# Side-chain swaps in an antibody Fv against a Microbacteriaceae antibiotic biosynthesis monooxygenase

Target, an antibiotic biosynthesis monooxygenase from Microbacteriaceae: MMQTDPITVLAIFTPAPGARSQVLEVMRKYIPRVHGEQGCDLYCIQEEEKTGRIVMFERWASEHDLDLHSQGRIVDELNRALDGLLVGSPEVTRLWPIPIGDPQRGVVRPAY

Starting Fv, numbered sequentially along each chain: VH: DVQLQESGPGLVKPSQSLSLTCSVTGYSITNKGIDNWIRQFPGNKLEWMGYIIPLDYTYYNPSLKNRVSITRDTSKNQFFLKLNSVTAEDTARYYCTRVYGELDYWGQGTLVTVSA VL: DIVMTQSQKFMSTSVGDRVSITCKASQNIRVDLAWYQQKPGQSPKLLIYSASIRATGVPDRFTGSGSGTDFTLTINNMKSEDLADYFCQQLRSYPYTFGAGTKLELK

Predicted starting complex, target first:
Amino acid sequence: MMQTDPITVLAIFTPAPGARSQVLEVMRKYIPRVHGEQGCDLYCIQEEEKTGRIVMFERWASEHDLDLHSQGRIVDELNRALDGLLVGSPEVTRLWPIPIGDPQRGVVRPAY
Amino acid sequence: DVQLQESGPGLVKPSQSLSLTCSVTGYSITNKGIDNWIRQFPGNKLEWMGYIIPLDYTYYNPSLKNRVSITRDTSKNQFFLKLNSVTAEDTARYYCTRVYGELDYWGQGTLVTVSA
Amino acid sequence: DIVMTQSQKFMSTSVGDRVSITCKASQNIRVDLAWYQQKPGQSPKLLIYSASIRATGVPDRFTGSGSGTDFTLTINNMKSEDLADYFCQQLRSYPYTFGAGTKLELK
């Protein structure tokens, strides 16, 4: 097992008109499979209060684990299942944590 | 331009099956987007019937799930509605619709009357 | 099923008016609400989705607002081509239910 810094991801999915529930149904099928991938520390969705966009927070144990995920079969199937259900492509941003303050509250991490 | 056109028999006898075709032009439906069936009853009440999405996942209105099926044939650029065991209460204008990206398309609708 | 209530079946209005059409959901649907316009002899046309986002090609005189259970479609500077039936639809939970519609008529 390689030791590297954890990496986080912010992903924003903009559902097509009236398609938010269909996007969520697809997410319900695939998120549990992602949770089984090596290095998946956090993979969770929220809805944006004003727009209803779907916001994904992710944490991976290493950039290598994230690369394997992003190039893997589960993501490929997920992208195919979402084809045409989104306005444009998901906005995906890879992020390095900057811990500040309390070491538990100052980072994106799974619940206790 | 994308166009959707419903076709099928305008008159169906009670207890038979209603079969409708949605033909799509100006766009290929090769396993993308969301294809729906929606009906509008006399008196203008609208009812969502179900949809099919990529990888052929289907979802139906629970009140209709034992009677309704939605399928598609990408080689013909068509998708289909079958509604079994119809009654006079199934008399409505039936619309096929499609959502792809930021766009929402509706057919003109086809009137289906269920009468002895 | 989530019941969508449009309390006014008919509304009388005049060209140039500001018109507000309401829709109430029987339970919290957050922002999962769409508005449709249906002119006589035509199929419904999507106006607003996610409660407040205008569909492509919809004039900016149409605005949607609200969240949770209370929603409003507002037409500023009403035009004669806006005379139609207006329907809301919730898209939060199956089945995706519609309101009964509100018909705009000239005074």

All structures and changes in binding here come from computation, not from measurement.

## 1. VH I53H + Y59F

Both swaps are in CDR-H2, facing a target helix: Ile53 rests against the target's Gln22, and Tyr59 against its Glu25.

The modelled interface deteriorates sharply from the starting baseline, and the Fv has no reliable placement. A polar imidazole may fit poorly where a branched aliphatic group sat, but the lost tyrosine hydroxyl could also contribute.

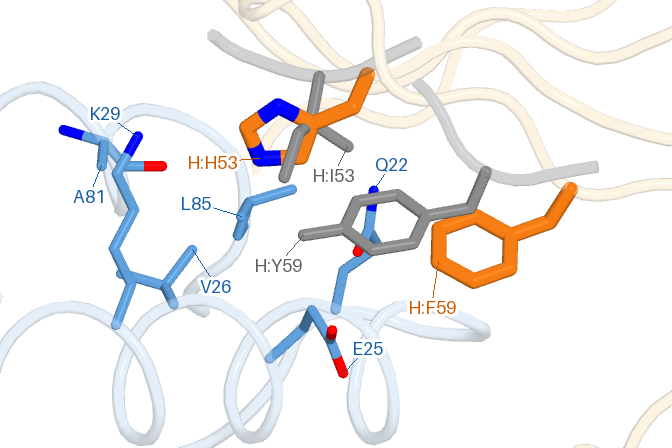
VH I53H + Y59F near target Gln22, Glu25 and Val26, with old side chains in gray, new ones in orange and target residues in blue. The close-ups each come from a single predicted structure, whose polar contacts are dashed; a bond that most other predictions lack is treated as absent in the text.

## 2. VH Y57K + VL D32S

VH Tyr57 lies against target Lys29 and hydrogen-bonds to target Tyr30. VL Asp32, in CDR-L1, forms a salt bridge with target Arg20.

This candidate comes out far behind in the prediction, with no trustworthy binding geometry. Either swap could be responsible: lysine brings positive charge toward Lys29, and serine cannot balance the charge of Arg20.

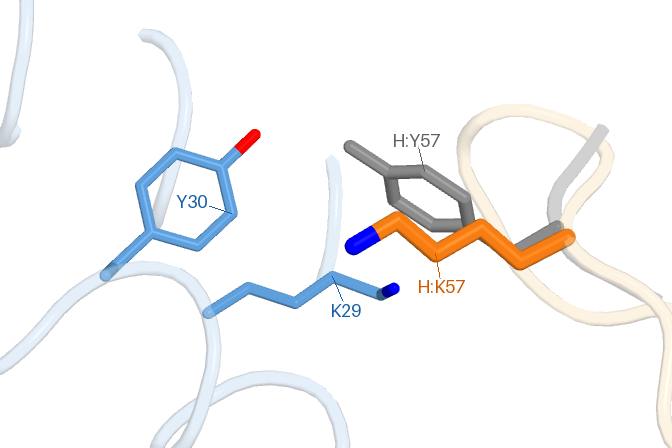
VH Y57K laid onto the baseline's pose, beside target Lys29 and Tyr30.

## 3. VL R92S

Arg92 in CDR-L3 makes a salt bridge with Glu47 on a target strand and a backbone hydrogen bond to target Ser21. It also sits near the like-charged target Arg20.

The swap is predicted to diminish binding severely, leaving the docking uncertain. Any relief of repulsion from Arg20 apparently fails to compensate for a short side chain that offers neither arginine's charge nor its bulk.

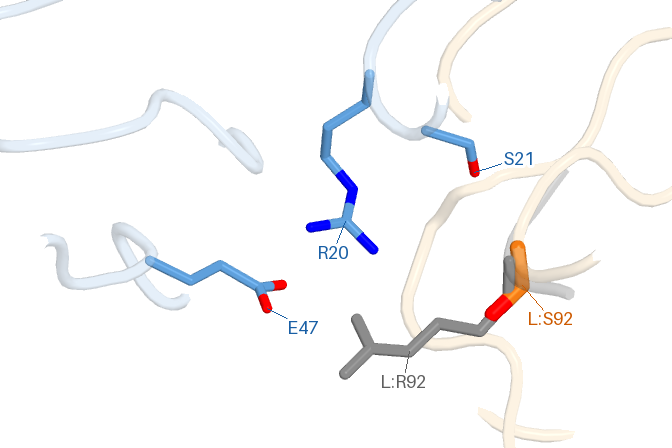
VL R92S with target Arg20, Ser21 and Glu47.

## 4. VL R30T + Y94S

Arg30 in CDR-L1 also pairs with target Glu47, while Tyr94 in CDR-L3 leans on target Glu25.

Predicted binding stays about level. Thr30 only grazes Glu47, and Ser94 makes no lasting contact. Elsewhere, VH Lys32 gains a salt bridge to target Asp83 and VH Val99 leaves target Ala16. Both original side chains seem dispensable here, perhaps because VL Arg92 remains available to Glu47.

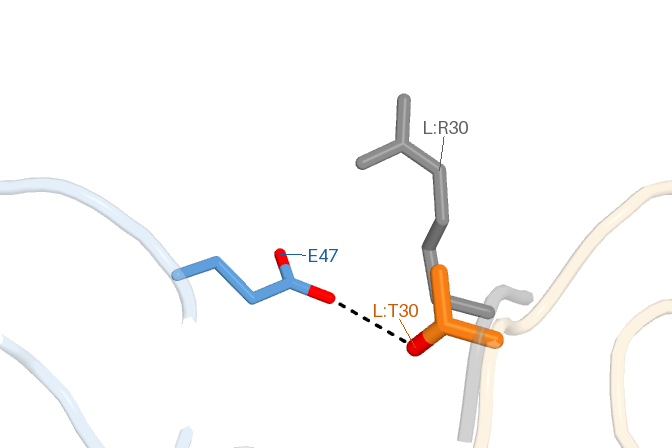
VL R30T beside target Glu47.

## 5. VL D32Y + Y96Q

Asp32 is the salt-bridge partner of target Arg20. Tyr96, in CDR-L3, sits against target Ser21.

The candidate falls far behind, and the prediction cannot settle on a complex. Replacing a small acid with a large neutral ring plausibly disrupts the Arg20 site, though removing the ring next to Ser21 may matter as much.

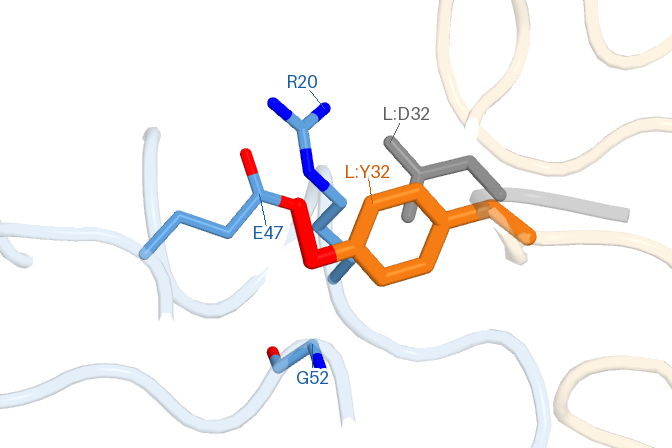
VL D32Y among target Arg20, Glu47 and Gly52.

## 6. VH G101R

Gly101 in CDR-H3 forms a backbone-to-backbone hydrogen bond with Gly84 in a target loop.

The modelled interface is essentially as good as before. Arg101 keeps that bond, which needs no particular side chain and probably explains the tolerance. VH Lys32 picks up a salt bridge with target Asp83, while VH Val99 and VL Leu46 lose touch with target Ala16 and Pro17, respectively.

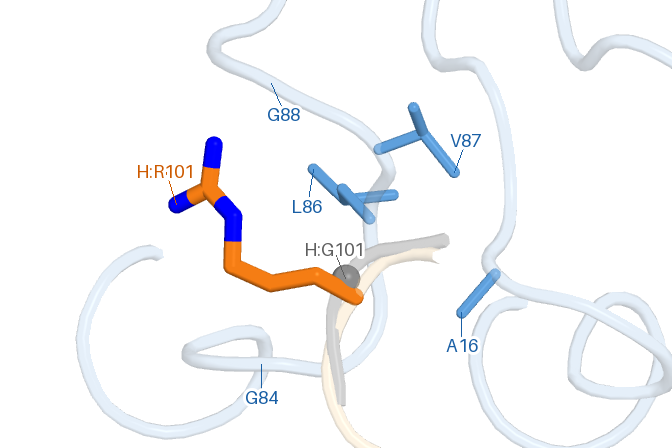
VH G101R alongside target Ala16, Gly84, Leu86 and Val87.

## 7. VH L55I + VL R92L

VH Leu55 in CDR-H2 touches target Ala81. VL Arg92 bridges to target Glu47 and bonds through its backbone to Ser21.

The prediction is roughly a tie, so the baseline stands. Ile55 lies against target Val26, Lys29 and Tyr30, and Leu92 has a backbone hydrogen bond to Arg20 but no salt bridge. VH Tyr57 gains contact with target Glu25, and VH Tyr100 with Asp83.

The Arg92 salt bridge is therefore not indispensable in every setting. Leucine may supply enough bulk, or a gain at VH 55 may be masking a loss.

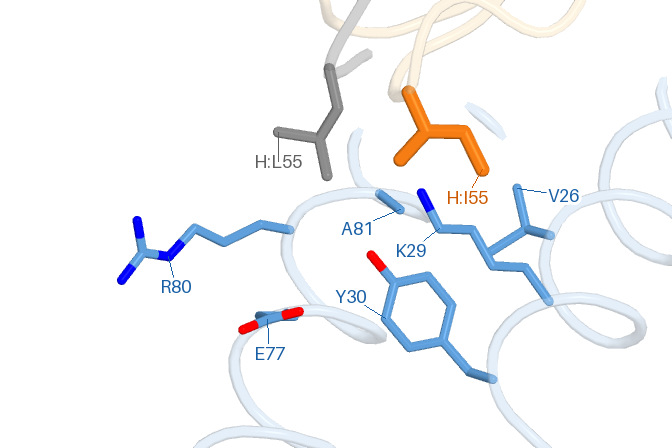
VH L55I near target Val26, Lys29, Tyr30 and Ala81.

## 8. VH Y59R + VL D32T

VH Tyr59 contacts target Glu25, and VL Asp32 pairs with target Arg20.

Predicted binding drops steeply, and no dependable pose emerges. Arginine looks like a reasonable partner for Glu25, but target Lys29 is also nearby. The loss of Asp32 is another suspect, shared with candidates 2 and 5, although it is never tested alone.

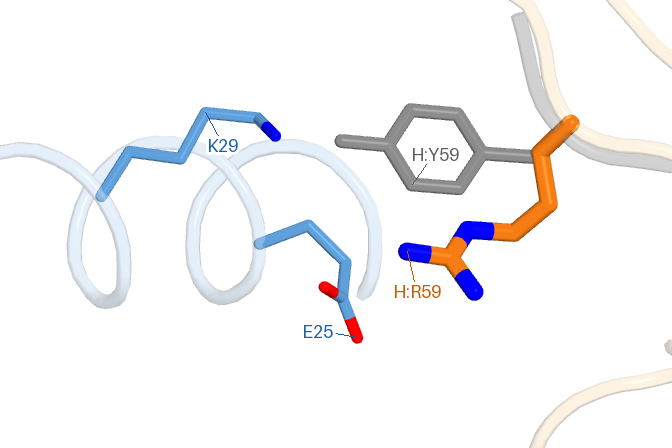
VH Y59R superimposed on the baseline's pose, with target Glu25 and Lys29.

## 9. VH P54L + G101H

Pro54 in CDR-H2 nestles against target Ala81 and Leu85. Gly101 makes the backbone bond to target Gly84.

The modelled interface deteriorates badly, to the point that the Fv's position is unclear. Since position 101 accepts arginine, size alone is an unlikely explanation there. The shape of histidine or the fit of leucine at 54 could be the problem, and this pair cannot distinguish them.

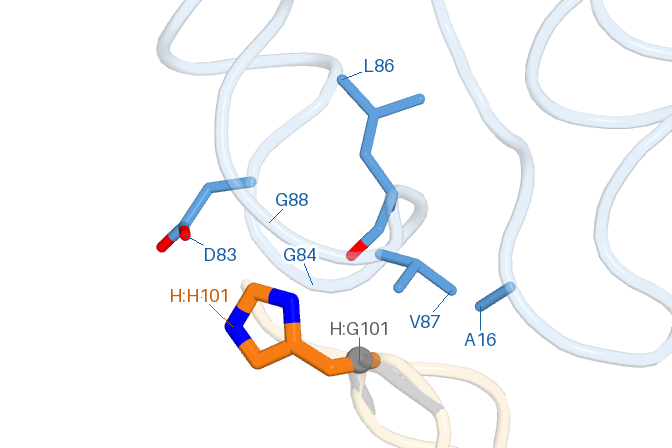
VH G101H next to target Asp83, Gly84, Leu86 and Val87.

## 10. VL R30N + R92N

These two arginines both form salt bridges with target Glu47.

Together the swaps are predicted to diminish binding greatly, with no convincing complex. Each arginine has been replaced in a candidate that held level, but here Glu47 loses both partners at once. That may be the cause, or a small polar residue at 92 may be enough, as in candidate 3.

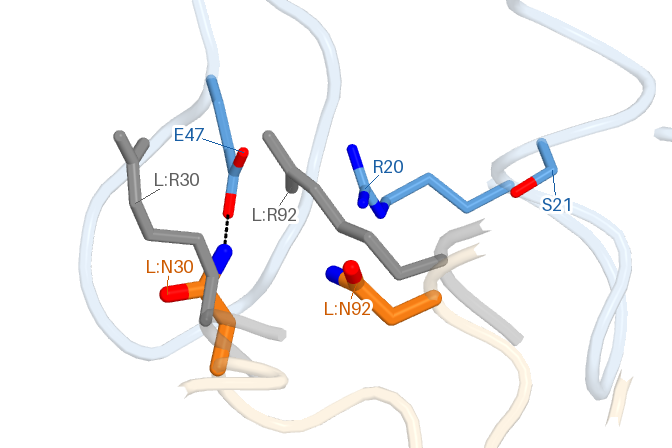
VL R30N + R92N facing target Arg20, Ser21 and Glu47.

## 11. VH K32G + VL L91N

VH Lys32 in CDR-H1 rests on target Asp83. VL Leu91 in CDR-L3 touches target Gly18 and makes a backbone hydrogen bond to Ser21.

The modelled interface improves, and this candidate becomes the baseline. Asn91 retains leucine's contacts and adds a hydrogen bond to the Gly18 backbone. Gly32 hardly reaches Asp83, but VH Tyr100 now lies against that residue and hydrogen-bonds to it. VH Val99 leaves target Ala16.

An amide plausibly suits the exposed loop backbone, and removing lysine may make room for Tyr100. Neither swap can be credited separately.

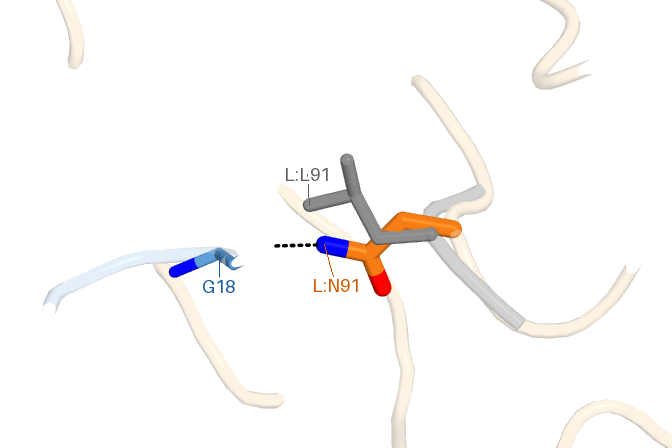
VL L91N beside target Gly18.

## 12. VH I34Y + Y59L

Ile34 in CDR-H1 sits among target Ala19, Gln22 and Leu85. In the new baseline, Tyr59 only brushes target Glu25.

This candidate comes out about even in the prediction and is not kept. Tyr34 preserves isoleucine's contacts and adds hydrogen bonds to the backbone of target Pro17 and Gly18, while Leu59 has no steady partner. However, VL Asn91 loses its bonds to Gly18 and Ser21, and VH Leu55 leaves Ala81. The new interactions may simply replace old ones.

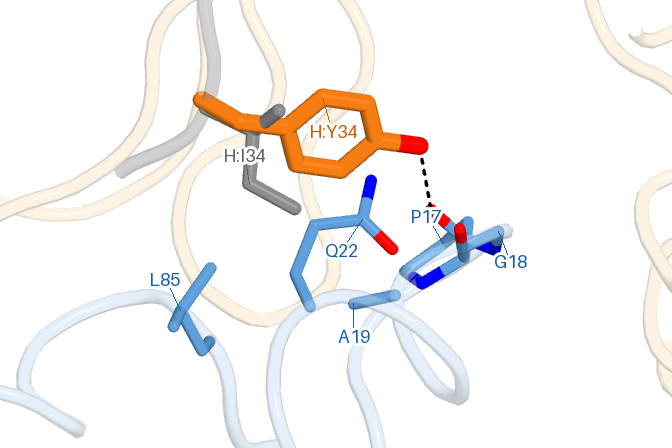
VH I34Y with target Pro17, Gly18, Ala19, Gln22 and Leu85.

## 13. VH L55I

Leu55 still contacts target Ala81, and this time it is swapped alone.

The change is predicted to boost binding and is carried forward. Ile55 settles against target Val26. VH Tyr57 shifts from Lys29 toward Glu25, VL Tyr94 gains contact with Ser21, and VH Pro54 draws away from Ala81 and Leu85.

Leucine and isoleucine are isomers, so shape is the likely reason: branching closer to the backbone may fit this helix face better.

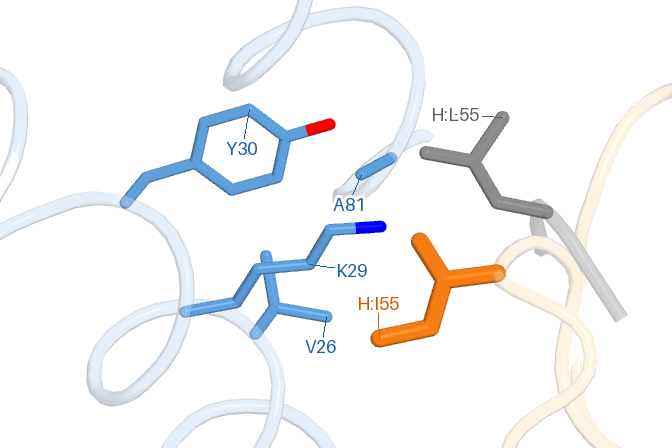
VH L55I near target Val26, Lys29, Tyr30 and Ala81.

## 14. VH I34V + P54R

Ile34 touches target Ala19, Gln22 and Leu85, whereas Pro54 now just skims target Ala81.

Predicted binding hardly moves, and the baseline is unchanged. Of those partners, the smaller Val34 keeps only Gln22. Arg54 forms a salt bridge with target Asp83 and a hydrogen bond to the backbone of target Arg80, but also approaches that residue's positive charge. Lost packing and repulsion may offset the polar gains.

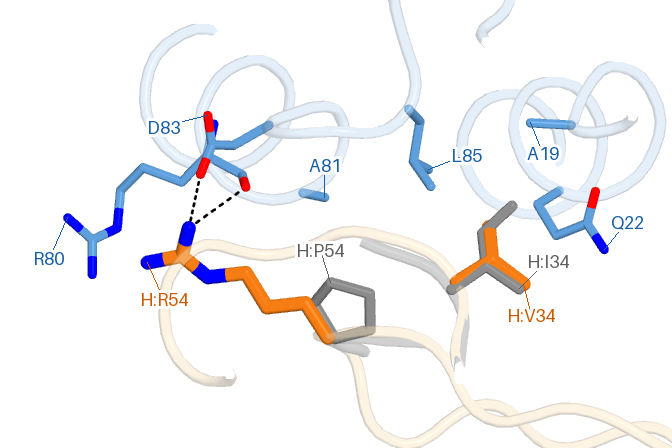
VH I34V + P54R with target Ala19, Gln22, Arg80, Asp83 and Leu85.

## 15. VH G33D + VL Y96N

VH Gly33 in CDR-H1 bonds backbone-to-backbone with target Asp83. VL Tyr96 now hydrogen-bonds to target Ser21 and Gln22.

The candidate lands far behind in the prediction, without a well-defined binding mode. Aspartate could crowd the close backbone approach and repel Asp83. Asparagine also removes the ring at 96, as glutamine did in candidate 5, so both swaps are suspect.

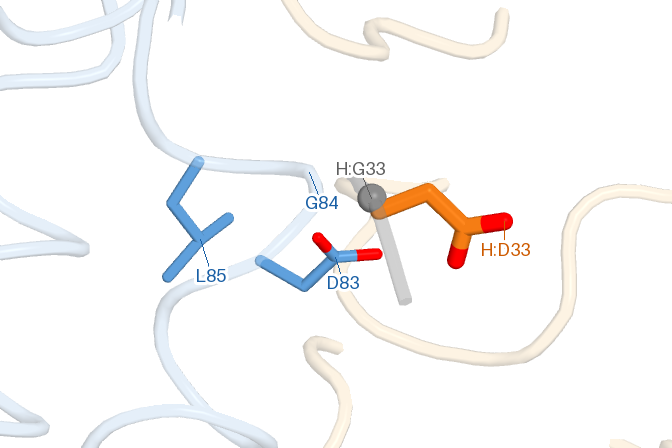
VH G33D against target Asp83, Gly84 and Leu85.

## 16. VH Y57W + VL R92I

VH Tyr57 both rests on and hydrogen-bonds to target Glu25. VL Arg92 pairs with target Glu47, close to Arg20.

The modelled interface deteriorates markedly. Trp57 spans Glu25 and Lys29 without the hydrogen bond, and Ile92 makes only faint contact with Arg20 and Ser21. VH Ile55 loses Val26, and VL Tyr94 loses Ser21. The larger indole may displace Ile55, while isoleucine at 92 gives up the salt bridge for little in return.

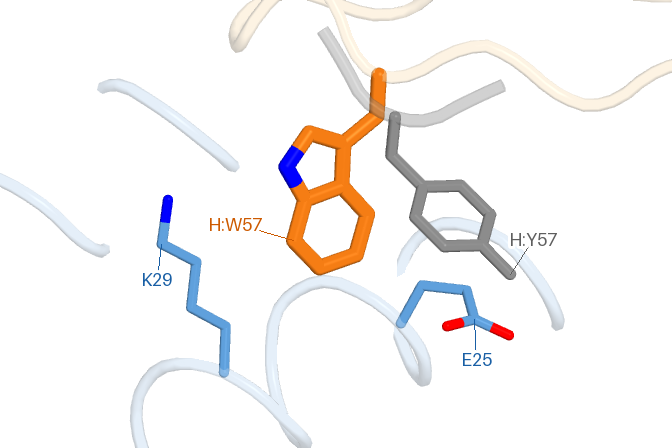
VH Y57W beside target Glu25 and Lys29.

## 17. VH Y57F + VL Y96F

Each swap removes a hydroxyl from a hydrogen-bonding tyrosine: VH Tyr57 bonds to target Glu25, and VL Tyr96 to target Ser21 and Gln22.

The pair comes out ahead in the prediction and becomes the baseline. Phe57 stays against Glu25 and Phe96 against Ser21, while VL Tyr94 gains a hydrogen bond to Glu25. The rings seem to matter more than the hydroxyls, whose bonds may not repay the cost of shedding water. How the gain divides between the swaps is unknown.

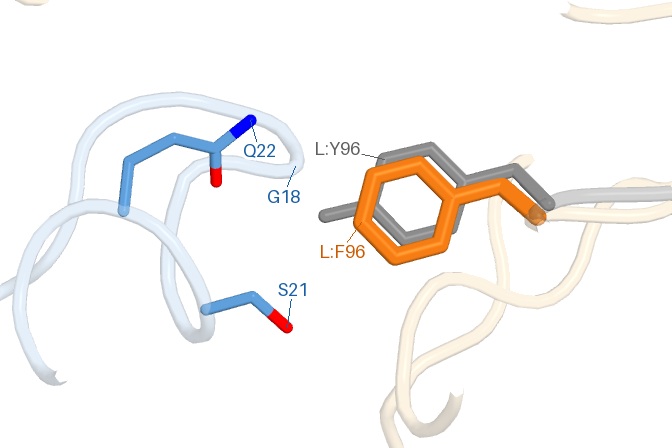
VL Y96F near target Gly18, Ser21 and Gln22.

## What the predictions favor

The best design is candidate 17, carrying VH K32G + L55I + Y57F and VL L91N + Y96F. It comes out far ahead of the start in the prediction, with a confidently modelled interface.

Final Fv: VH: DVQLQESGPGLVKPSQSLSLTCSVTGYSITNGGIDNWIRQFPGNKLEWMGYIIPIDFTYYNPSLKNRVSITRDTSKNQFFLKLNSVTAEDTARYYCTRVYGELDYWGQGTLVTVSA VL: DIVMTQSQKFMSTSVGDRVSITCKASQNIRVDLAWYQQKPGQSPKLLIYSASIRATGVPDRFTGSGSGTDFTLTINNMKSEDLADYFCQQNRSYPFTFGAGTKLELK

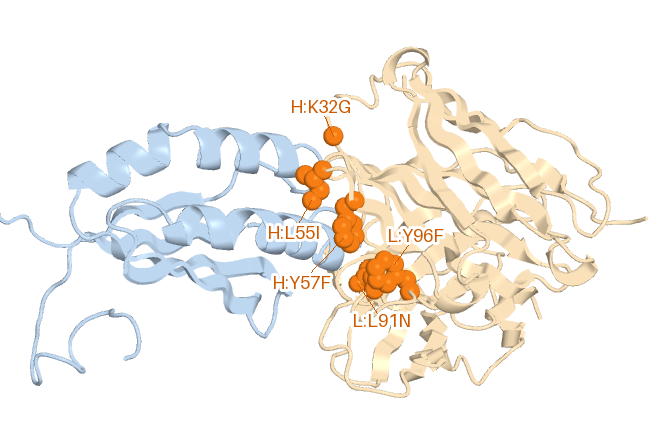
The final complex, with the target in pale blue, the Fv in pale orange and side chains that differ from the start as orange spheres.

Along the target helix from Ser21 to Lys29, the predictions favor well-fitted nonpolar side chains. VH Ile55, the only gain traced to a single swap, finally touches Val26, Lys29 and Ala81. Phenylalanines serve at VH 57 and VL 96, while VH Ile34, Tyr51 and Ile53 surround Gln22.

The target loop from Asp83 to Val87 is held by backbone bonds from VH Gly33 and Gly101, with VH Tyr100 on Asp83 and Glu102 on Val87. At the other loop, VL Leu46 and Tyr49 cover Pro17, and VL Asn91 sits against Gly18, though its hydrogen bond there does not persist.

The target's charges appear best met by an acid at VL 32 for Arg20 and an arginine at VL 92 for Glu47. Serine at 92 is very costly by itself, and only leucine, paired with another swap, holds level.

Be wary of removing VL Asp32, losing the ring at VL 96, or introducing Asp at VH 33, His at VH 53, or Lys or Trp at VH 57, although all that evidence comes from paired swaps. VL 30 and 94 and VH 34 look more forgiving, and extra hydrogen bonds alone do not ensure better predicted binding.